The target is a DUF1922 domain-containing protein from Candidatus Bathyarchaeota archaeon.

Target sequence: MGFLILVCGKCGRPSLAREENRSRRCPYCGSLVKITRLNVVASAEDAETARELLKNIKLRRGRIRETRDPSEYY

Starting antibody Fv, with VH and VL each numbered sequentially: VH: EVQLVESGGGLVKPGGSLRLSCAASGYTSGPYEYHWVRQAPGKGLEWIGYINDNGLIVHYNEKFKTRFTISVDKAKNSAYLQMNSLRAEDTAVYYCTRTEGKLLALPYWGQGTLVTVSS VL: DIQMTQSPSSLSASVGDRVTITCRASEDIEKQFAWYQQKPGKVPKLLIYDASTLQTGVPSRFSGTGSGTDYTLTISSLQPEDVATYFCQQYLSLSDTFGQGTKLEIK

Backbone model:
Amino acid sequence: MGFLILVCGKCGRPSLAREENRSRRCPYCGSLVKITRLNVVASAEDAETARELLKNIKLRRGRIRETRDPSEYY
Amino acid sequence: EVQLVESGGGLVKPGGSLRLSCAASGYTSGPYEYHWVRQAPGKGLEWIGYINDNGLIVHYNEKFKTRFTISVDKAKNSAYLQMNSLRAEDTAVYYCTRTEGKLLALPYWGQGTLVTVSS
Amino acid sequence: DIQMTQSPSSLSASVGDRVTITCRASEDIEKQFAWYQQKPGKVPKLLIYDASTLQTGVPSRFSGTGSGTDYTLTISSLQPEDVATYFCQQYLSLSDTFGQGTKLEIK
């Protein structure tokens, strides 16, 4: 149905989640991430739009506290 | 301080549509979210959904997701609630509310606008 | 969705009484929780946020406590102007949820 772009609070990397989920495991660091208004940075109604948004998402201060090195995020 | 003024309420027949507006004024620093909340006569508060200030995040109470659409116009400092396929049970006062910064509770409320759905 | 259940649905109390209203969430909401006051004929007003933080301008007789699933609003000494319906709210999930309300009256 709908999709979210989340930023993991532990590793800072963005990933997709389904809108109806309450939590999910970060695909990069394995941490269990609750889906909250503080860690969602975008939403989309379909997977293709969500995937495009994820490709273009830039890390923001509220999702990454420390390093913002672009080479780590492709 | 931030002030919110709703408009666009009125009487509409079942099956009709209505667009509510929420005009914000006052200084705001940092991010914020507009929320729509309604209250049927003599009833409690029912959350409808929210949109963030740049429009990138929208989330709805599943109950309304197919009939209601929330939008924002940052240049006009305004949010909107488009309501379609209205039913008698949609009769309520509709409030625009707004967050501020990292505070996710709702410190700002408009005066509300009444929507009456009746034959 | 996270369900919020308030107790009691209504109560009557005398001026000066200590009043307690509770709210239970269907799951742990990590103190992402607020109380609102709606006086007759008025719009809701935020009283307490993050479970226990008093909003600016709210009298100190109001206090909030709680964690996990159980939260409490206390009015230490009820005043006539506290006649209102009180609502709780969770904002942990993307879908906010309000409790059904507690109507407080003066005897």

All structures and binding outcomes here are computational predictions, not laboratory measurements.

Is the VH Y50Q mutant predicted to bind the target more strongly than the starting design? No, it appears to bind more weakly. The change replaces an aromatic ring in CDR-H2 with a smaller, polar amide. Neither design can be placed on the target with confidence, so no particular contact explains the drop. The starting design remains the baseline.

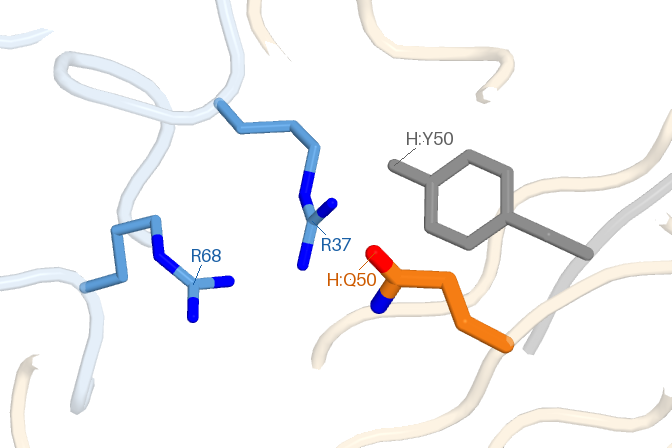
VH Y50Q with target R37 and R68, showing the old side chain in gray, the new one in orange and target residues in blue. The close-ups each come from a single predicted structure, whose polar contacts are dashed; the text counts only contacts that most of the models share.

Is modelled binding tighter or looser after VH L56W? Neither, really. The baseline offers no reliable contacts for comparison, but in the mutant this CDR-H2 residue forms a backbone-to-backbone hydrogen bond with target S43 and rests against I57 in a target helix. The large ring finds a place at the interface without improving the result, and L56 stays.

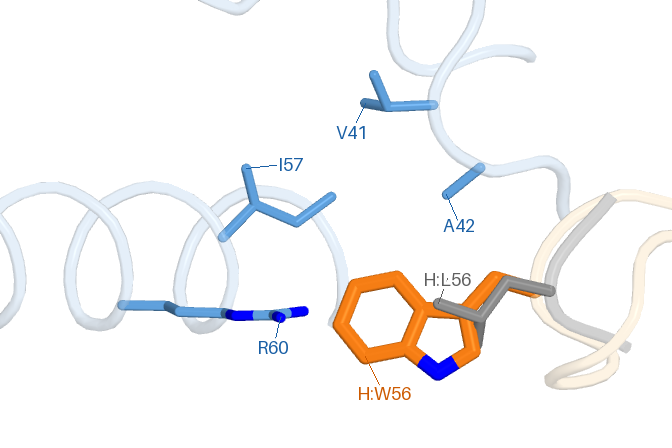
VH L56W beside target V41, A42, I57 and R60.

Is any binding benefit expected from combining VH I57F, VL L94P and VL D96G? None, the set is a predicted liability. It puts an aromatic ring into CDR-H2, while CDR-L3 gains a rigid proline and trades an acid for a flexible glycine. The binding arrangement is uncertain both before and after, and the loss cannot be assigned to any one change. All three are dropped.

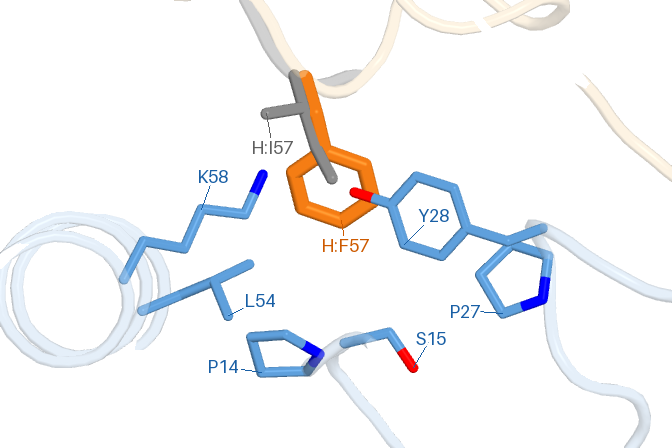
VH I57F with target P14, S15, P27, Y28, L54 and K58, the old binder superimposed on the new pose.

Does the model have the VH Y50E mutant binding more strongly? No, it appears to bind more weakly, and again there is no dependable pose to explain why. Glutamate and glutamine both fall short of tyrosine at this CDR-H2 position, which suggests that losing the ring matters more than the charge of its replacement. Y50 is retained.

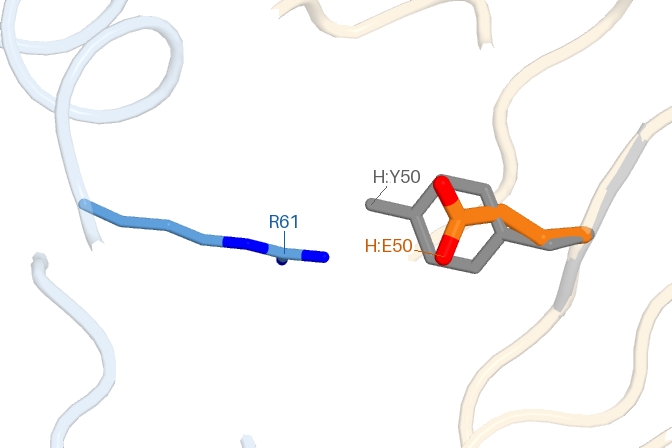
VH Y50E near target R61, with the old binder overlaid on the new pose.

Tighter or looser predicted binding after VH I57L alone? Tighter. Where the baseline has no settled position on the target, the mutant lays VH L57 against V40, V41 and A42, a hydrophobic stretch of target strand. Leucine and isoleucine are the same size, but leucine branches farther from the backbone, and that shape may let CDR-H2 fit the strand more comfortably. This mutant becomes the baseline.

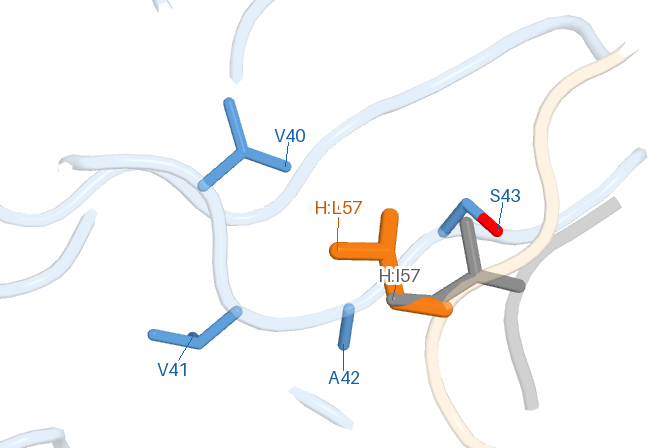
VH I57L alongside target V40, V41, A42 and S43.

Does VL L94T bring any computed binding benefit? None, it does harm. From CDR-L3, the leucine touches target L4, R37 and V40, whereas threonine keeps only V40. The shorter, more polar side chain probably cannot cover the surface formed by those hydrophobic residues and the stem of the arginine. The baseline keeps L94.

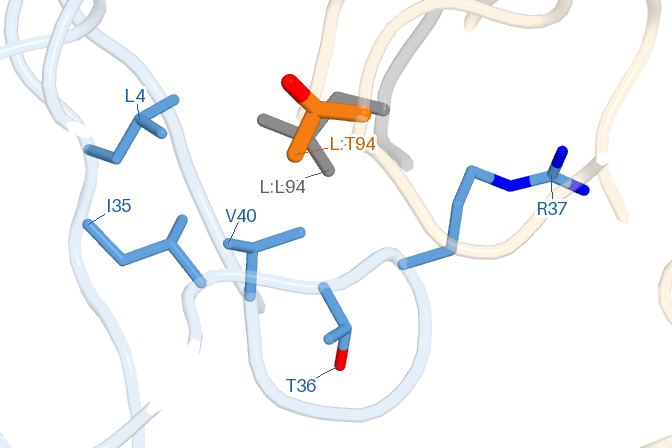
VL L94T among target L4, I35, T36, R37 and V40.

Is the VH K102R mutant expected to bind more strongly? No, it appears comparable. Neither lysine nor arginine makes a lasting contact with the target from this CDR-H3 position. Exchanging one long, positive side chain for another seems to leave the interface much as it is, and the change is not adopted.

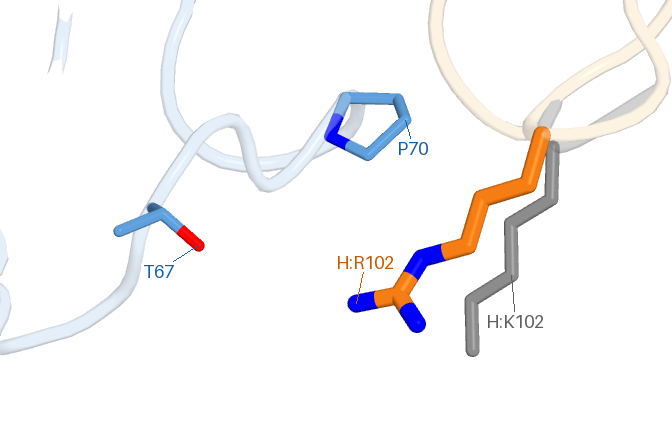
VH K102R with target T67 and P70.

Does predicted binding tighten or loosen after VH L56E? It tightens, by a large margin. The leucine contributes only its backbone hydrogen bond to target S43. Glutamate preserves that bond and also reaches the target's helical surface, lying against L53 and forming a salt bridge with R60. Tryptophan also reaches that surface but brings no gain, so the charge pairing is the likeliest source of the improvement. E56 joins L57 in the new baseline.

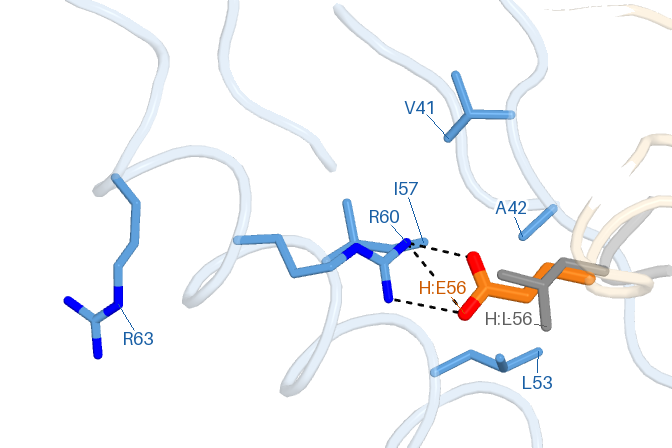
VH L56E with target V41, A42, L53, I57, R60 and R63.

Is there any modelled binding benefit from VH P31E, VH V58T and VL Q32Y together? Yes, a predicted benefit. In CDR-H1, P31 leans on target Y74, and the glutamate replacing it has no stable partner. In CDR-H2, valine and threonine at 58 both make a backbone hydrogen bond to target S43. In CDR-L1, Q32 only grazes target L38, while tyrosine sits against it. Nearby, VL L94 gains target T36 and loses R37, and VH L104 loses L38.

An aromatic face against a leucine is a plausible reason for the gain, but the changes are not tested separately and none can take the credit. All three enter the baseline.

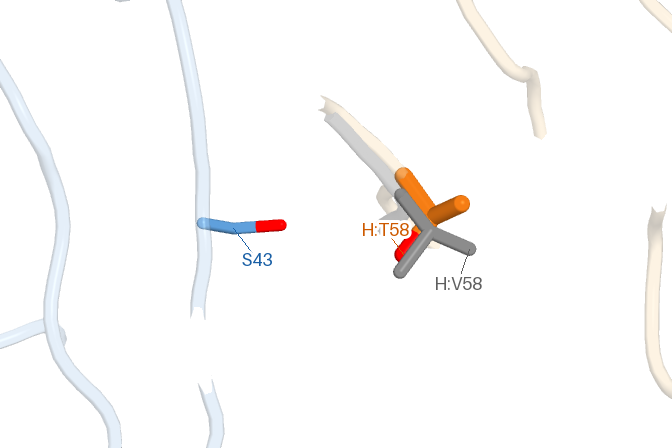
VH V58T next to target S43.

Is the VL E30K mutant predicted to hold the target more strongly? No, it appears to bind more weakly. E30 in CDR-L1 forms a salt bridge with target K34. Reversing the charge removes that pairing, and the new lysine finds no consistent contact. VL L92 picks up target L38, but this apparently does not make up for the lost attraction. E30 stays.

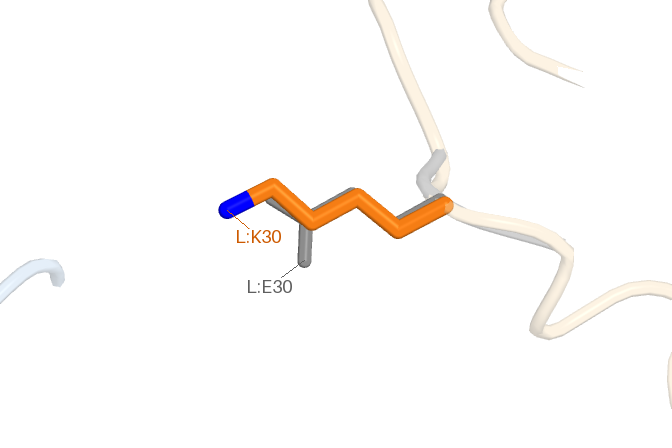
VL E30K with the old binder superimposed on the new pose and no target residue near enough to draw.

Tighter or looser binding, as computed, after VH K102R, VH L103R and VL I29V? Neither, really. The two CDR-H3 positions and the CDR-L1 position lack persistent target contacts before and after. Even the added positive charge at VH 103 finds no partner, which fits the view that these side chains do little direct binding. The baseline is unchanged.

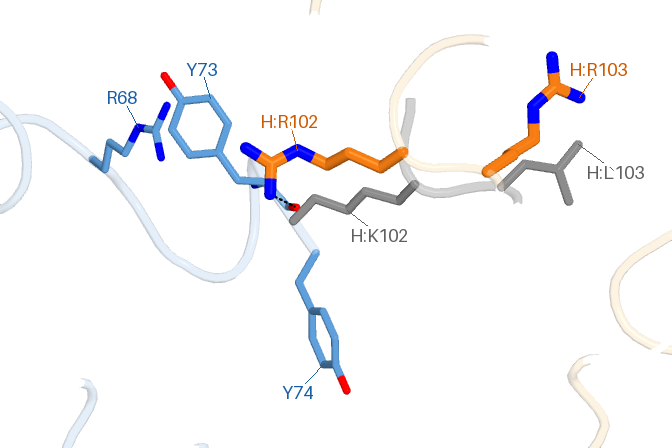
VH K102R and L103R with target R68, Y73 and Y74.

Is any binding benefit predicted from the reversion VH E56L? None, it is a liability. The backbone hydrogen bond to target S43 survives, but the contact with L53 and the salt bridge with R60 both disappear. This supports the reading that the glutamate side chain is useful in its own right, even with the other changes now in place. E56 is kept.

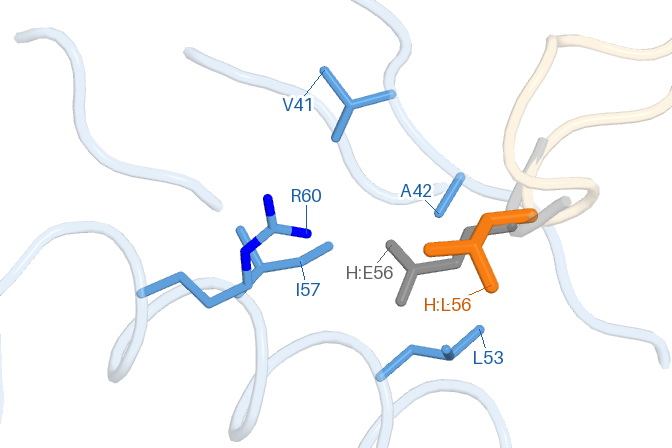
VH E56L beside target V41, A42, L53, I57 and R60.

Is the mutant carrying VH L57R, VH L104T and VL D96H expected to bind more strongly? No, it appears to bind far more weakly. In the baseline, VH L57 covers target V40 to A42, VH L104 in CDR-H3 rests on target R37, and VL D96 in CDR-L3 forms a salt bridge with that same arginine. The mutant can no longer be positioned reliably at all.

Placing a charge against a hydrophobic strand could be costly, as could taking both a nonpolar neighbour and an acid away from R37. Their shares of the loss cannot be separated, and the whole set is discarded.

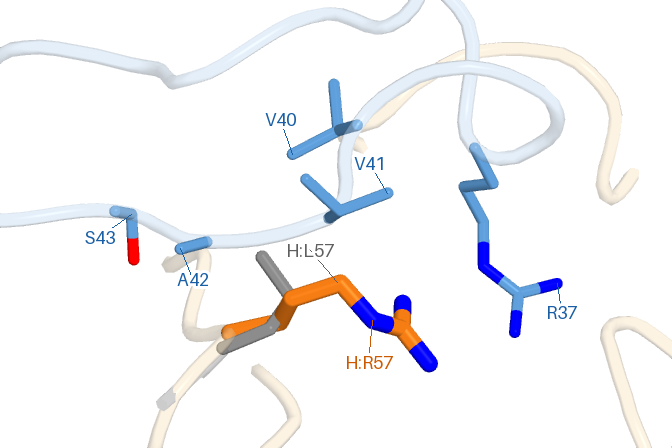
VH L57R with target R37, V40, V41, A42 and S43.

Is binding modelled as tighter or looser after VH E56N? Looser. Like leucine, asparagine keeps the backbone bond to target S43 and misses L53 and R60. It is polar, but shorter than glutamate and uncharged, so polarity alone seems insufficient here. Of the residues tried, only glutamate pairs with R60, and it remains in the baseline.

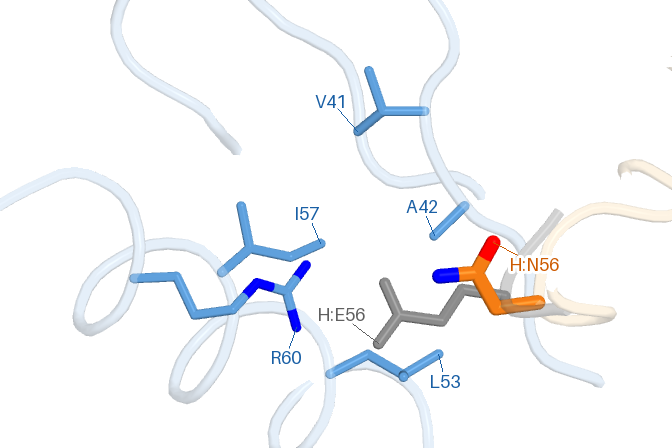
VH E56N near target V41, A42, L53, I57 and R60.

Any predicted binding benefit from VH H35W, VH L57M and VL L92W? None, together they are a drawback. In CDR-H1, H35 just brushes target R37, and tryptophan makes fuller contact with it. VH M57 keeps target V40 and A42 but exchanges V41 for S43. In CDR-L3, W92 retains the leucine's contact with target T36 and its backbone hydrogen bond with R37, and adds L38. VL L94 also regains R37.

Against these additions, VL E30 loses its salt bridge with target K34, and VH E62 comes close to target E19, another negative charge. The bulkier residues may shift the binder enough to spoil its charge pairing, though no single change can be blamed. None is carried forward.

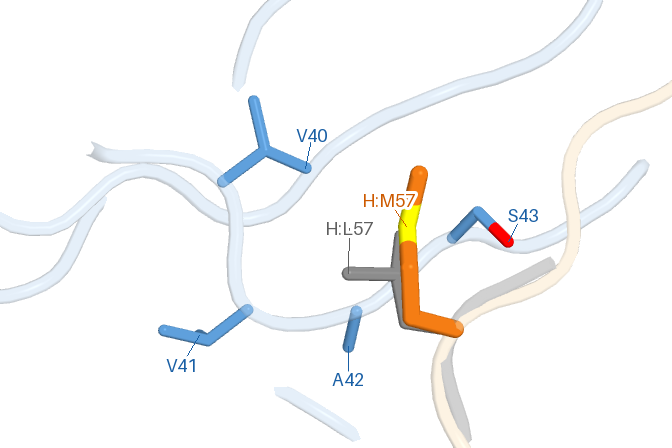
VH L57M against target V40, V41, A42 and S43.

Is the VL Y32W mutant predicted to bind more strongly? No, it appears to bind more weakly. Tryptophan keeps the tyrosine's contact with target L38 and adds one with R68, so the contacts do not explain the decline. A larger ring that touches more of the target is not necessarily a better fit, and Y32 stays.

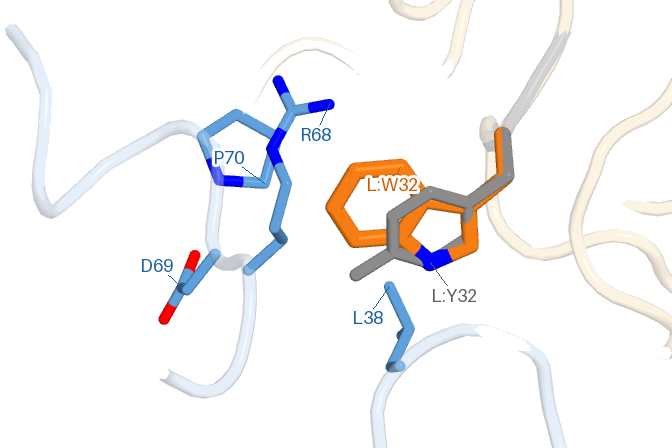
VL Y32W with target L38, R68, D69 and P70, the old binder overlaid on the new pose.

The best design overall carries VH P31E, L56E, I57L and V58T, along with VL Q32Y. It is predicted to bind far better than the starting design, with moderate confidence in the modelled interface.

Final sequence: VH: EVQLVESGGGLVKPGGSLRLSCAASGYTSGEYEYHWVRQAPGKGLEWIGYINDNGELTHYNEKFKTRFTISVDKAKNSAYLQMNSLRAEDTAVYYCTRTEGKLLALPYWGQGTLVTVSS VL: DIQMTQSPSSLSASVGDRVTITCRASEDIEKYFAWYQQKPGKVPKLLIYDASTLQTGVPSRFSGTGSGTDYTLTISSLQPEDVATYFCQQYLSLSDTFGQGTKLEIK

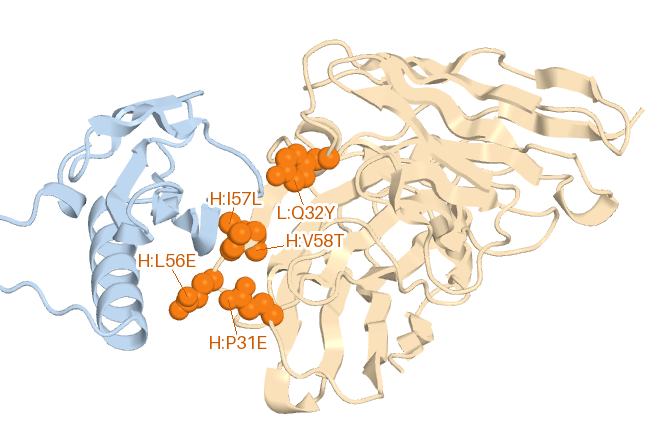
The whole final complex, with the target in pale blue, the binder in pale orange and side chains that differ from the start as orange spheres.

What does this target want from a binder? The predictions favor a CDR-H2 that follows the target strand from V40 to S43. That means leucine at VH 57 for the hydrophobic stretch, backbone hydrogen bonds to S43 from VH 56 and 58, and glutamate at VH 56 to reach L53 and R60.

They also favor enclosing the target loop from I35 to L38. R37 pairs with the acids VH E33 and VL D96, lies against VH Y50 and L104, and forms a backbone hydrogen bond with VL L92. Leucine at VL 94 covers I35, T36 and V40, and tyrosine at VL 32 meets L38. VL E30 pairs with target K34, and the framework residue VH K65 with target E19, although changes at VH 33 and 65 are untested.

The predictions argue against removing the acids at VH 56 and VL 30, replacing the VH Y50 ring with glutamine or glutamate, shortening VL L94 to threonine, or enlarging VL Y32 to tryptophan. Arginines at VH 102 and 103 offer no apparent gain. What they favor is well-fitted hydrophobic side chains, with acids placed where the target's basic residues can meet them.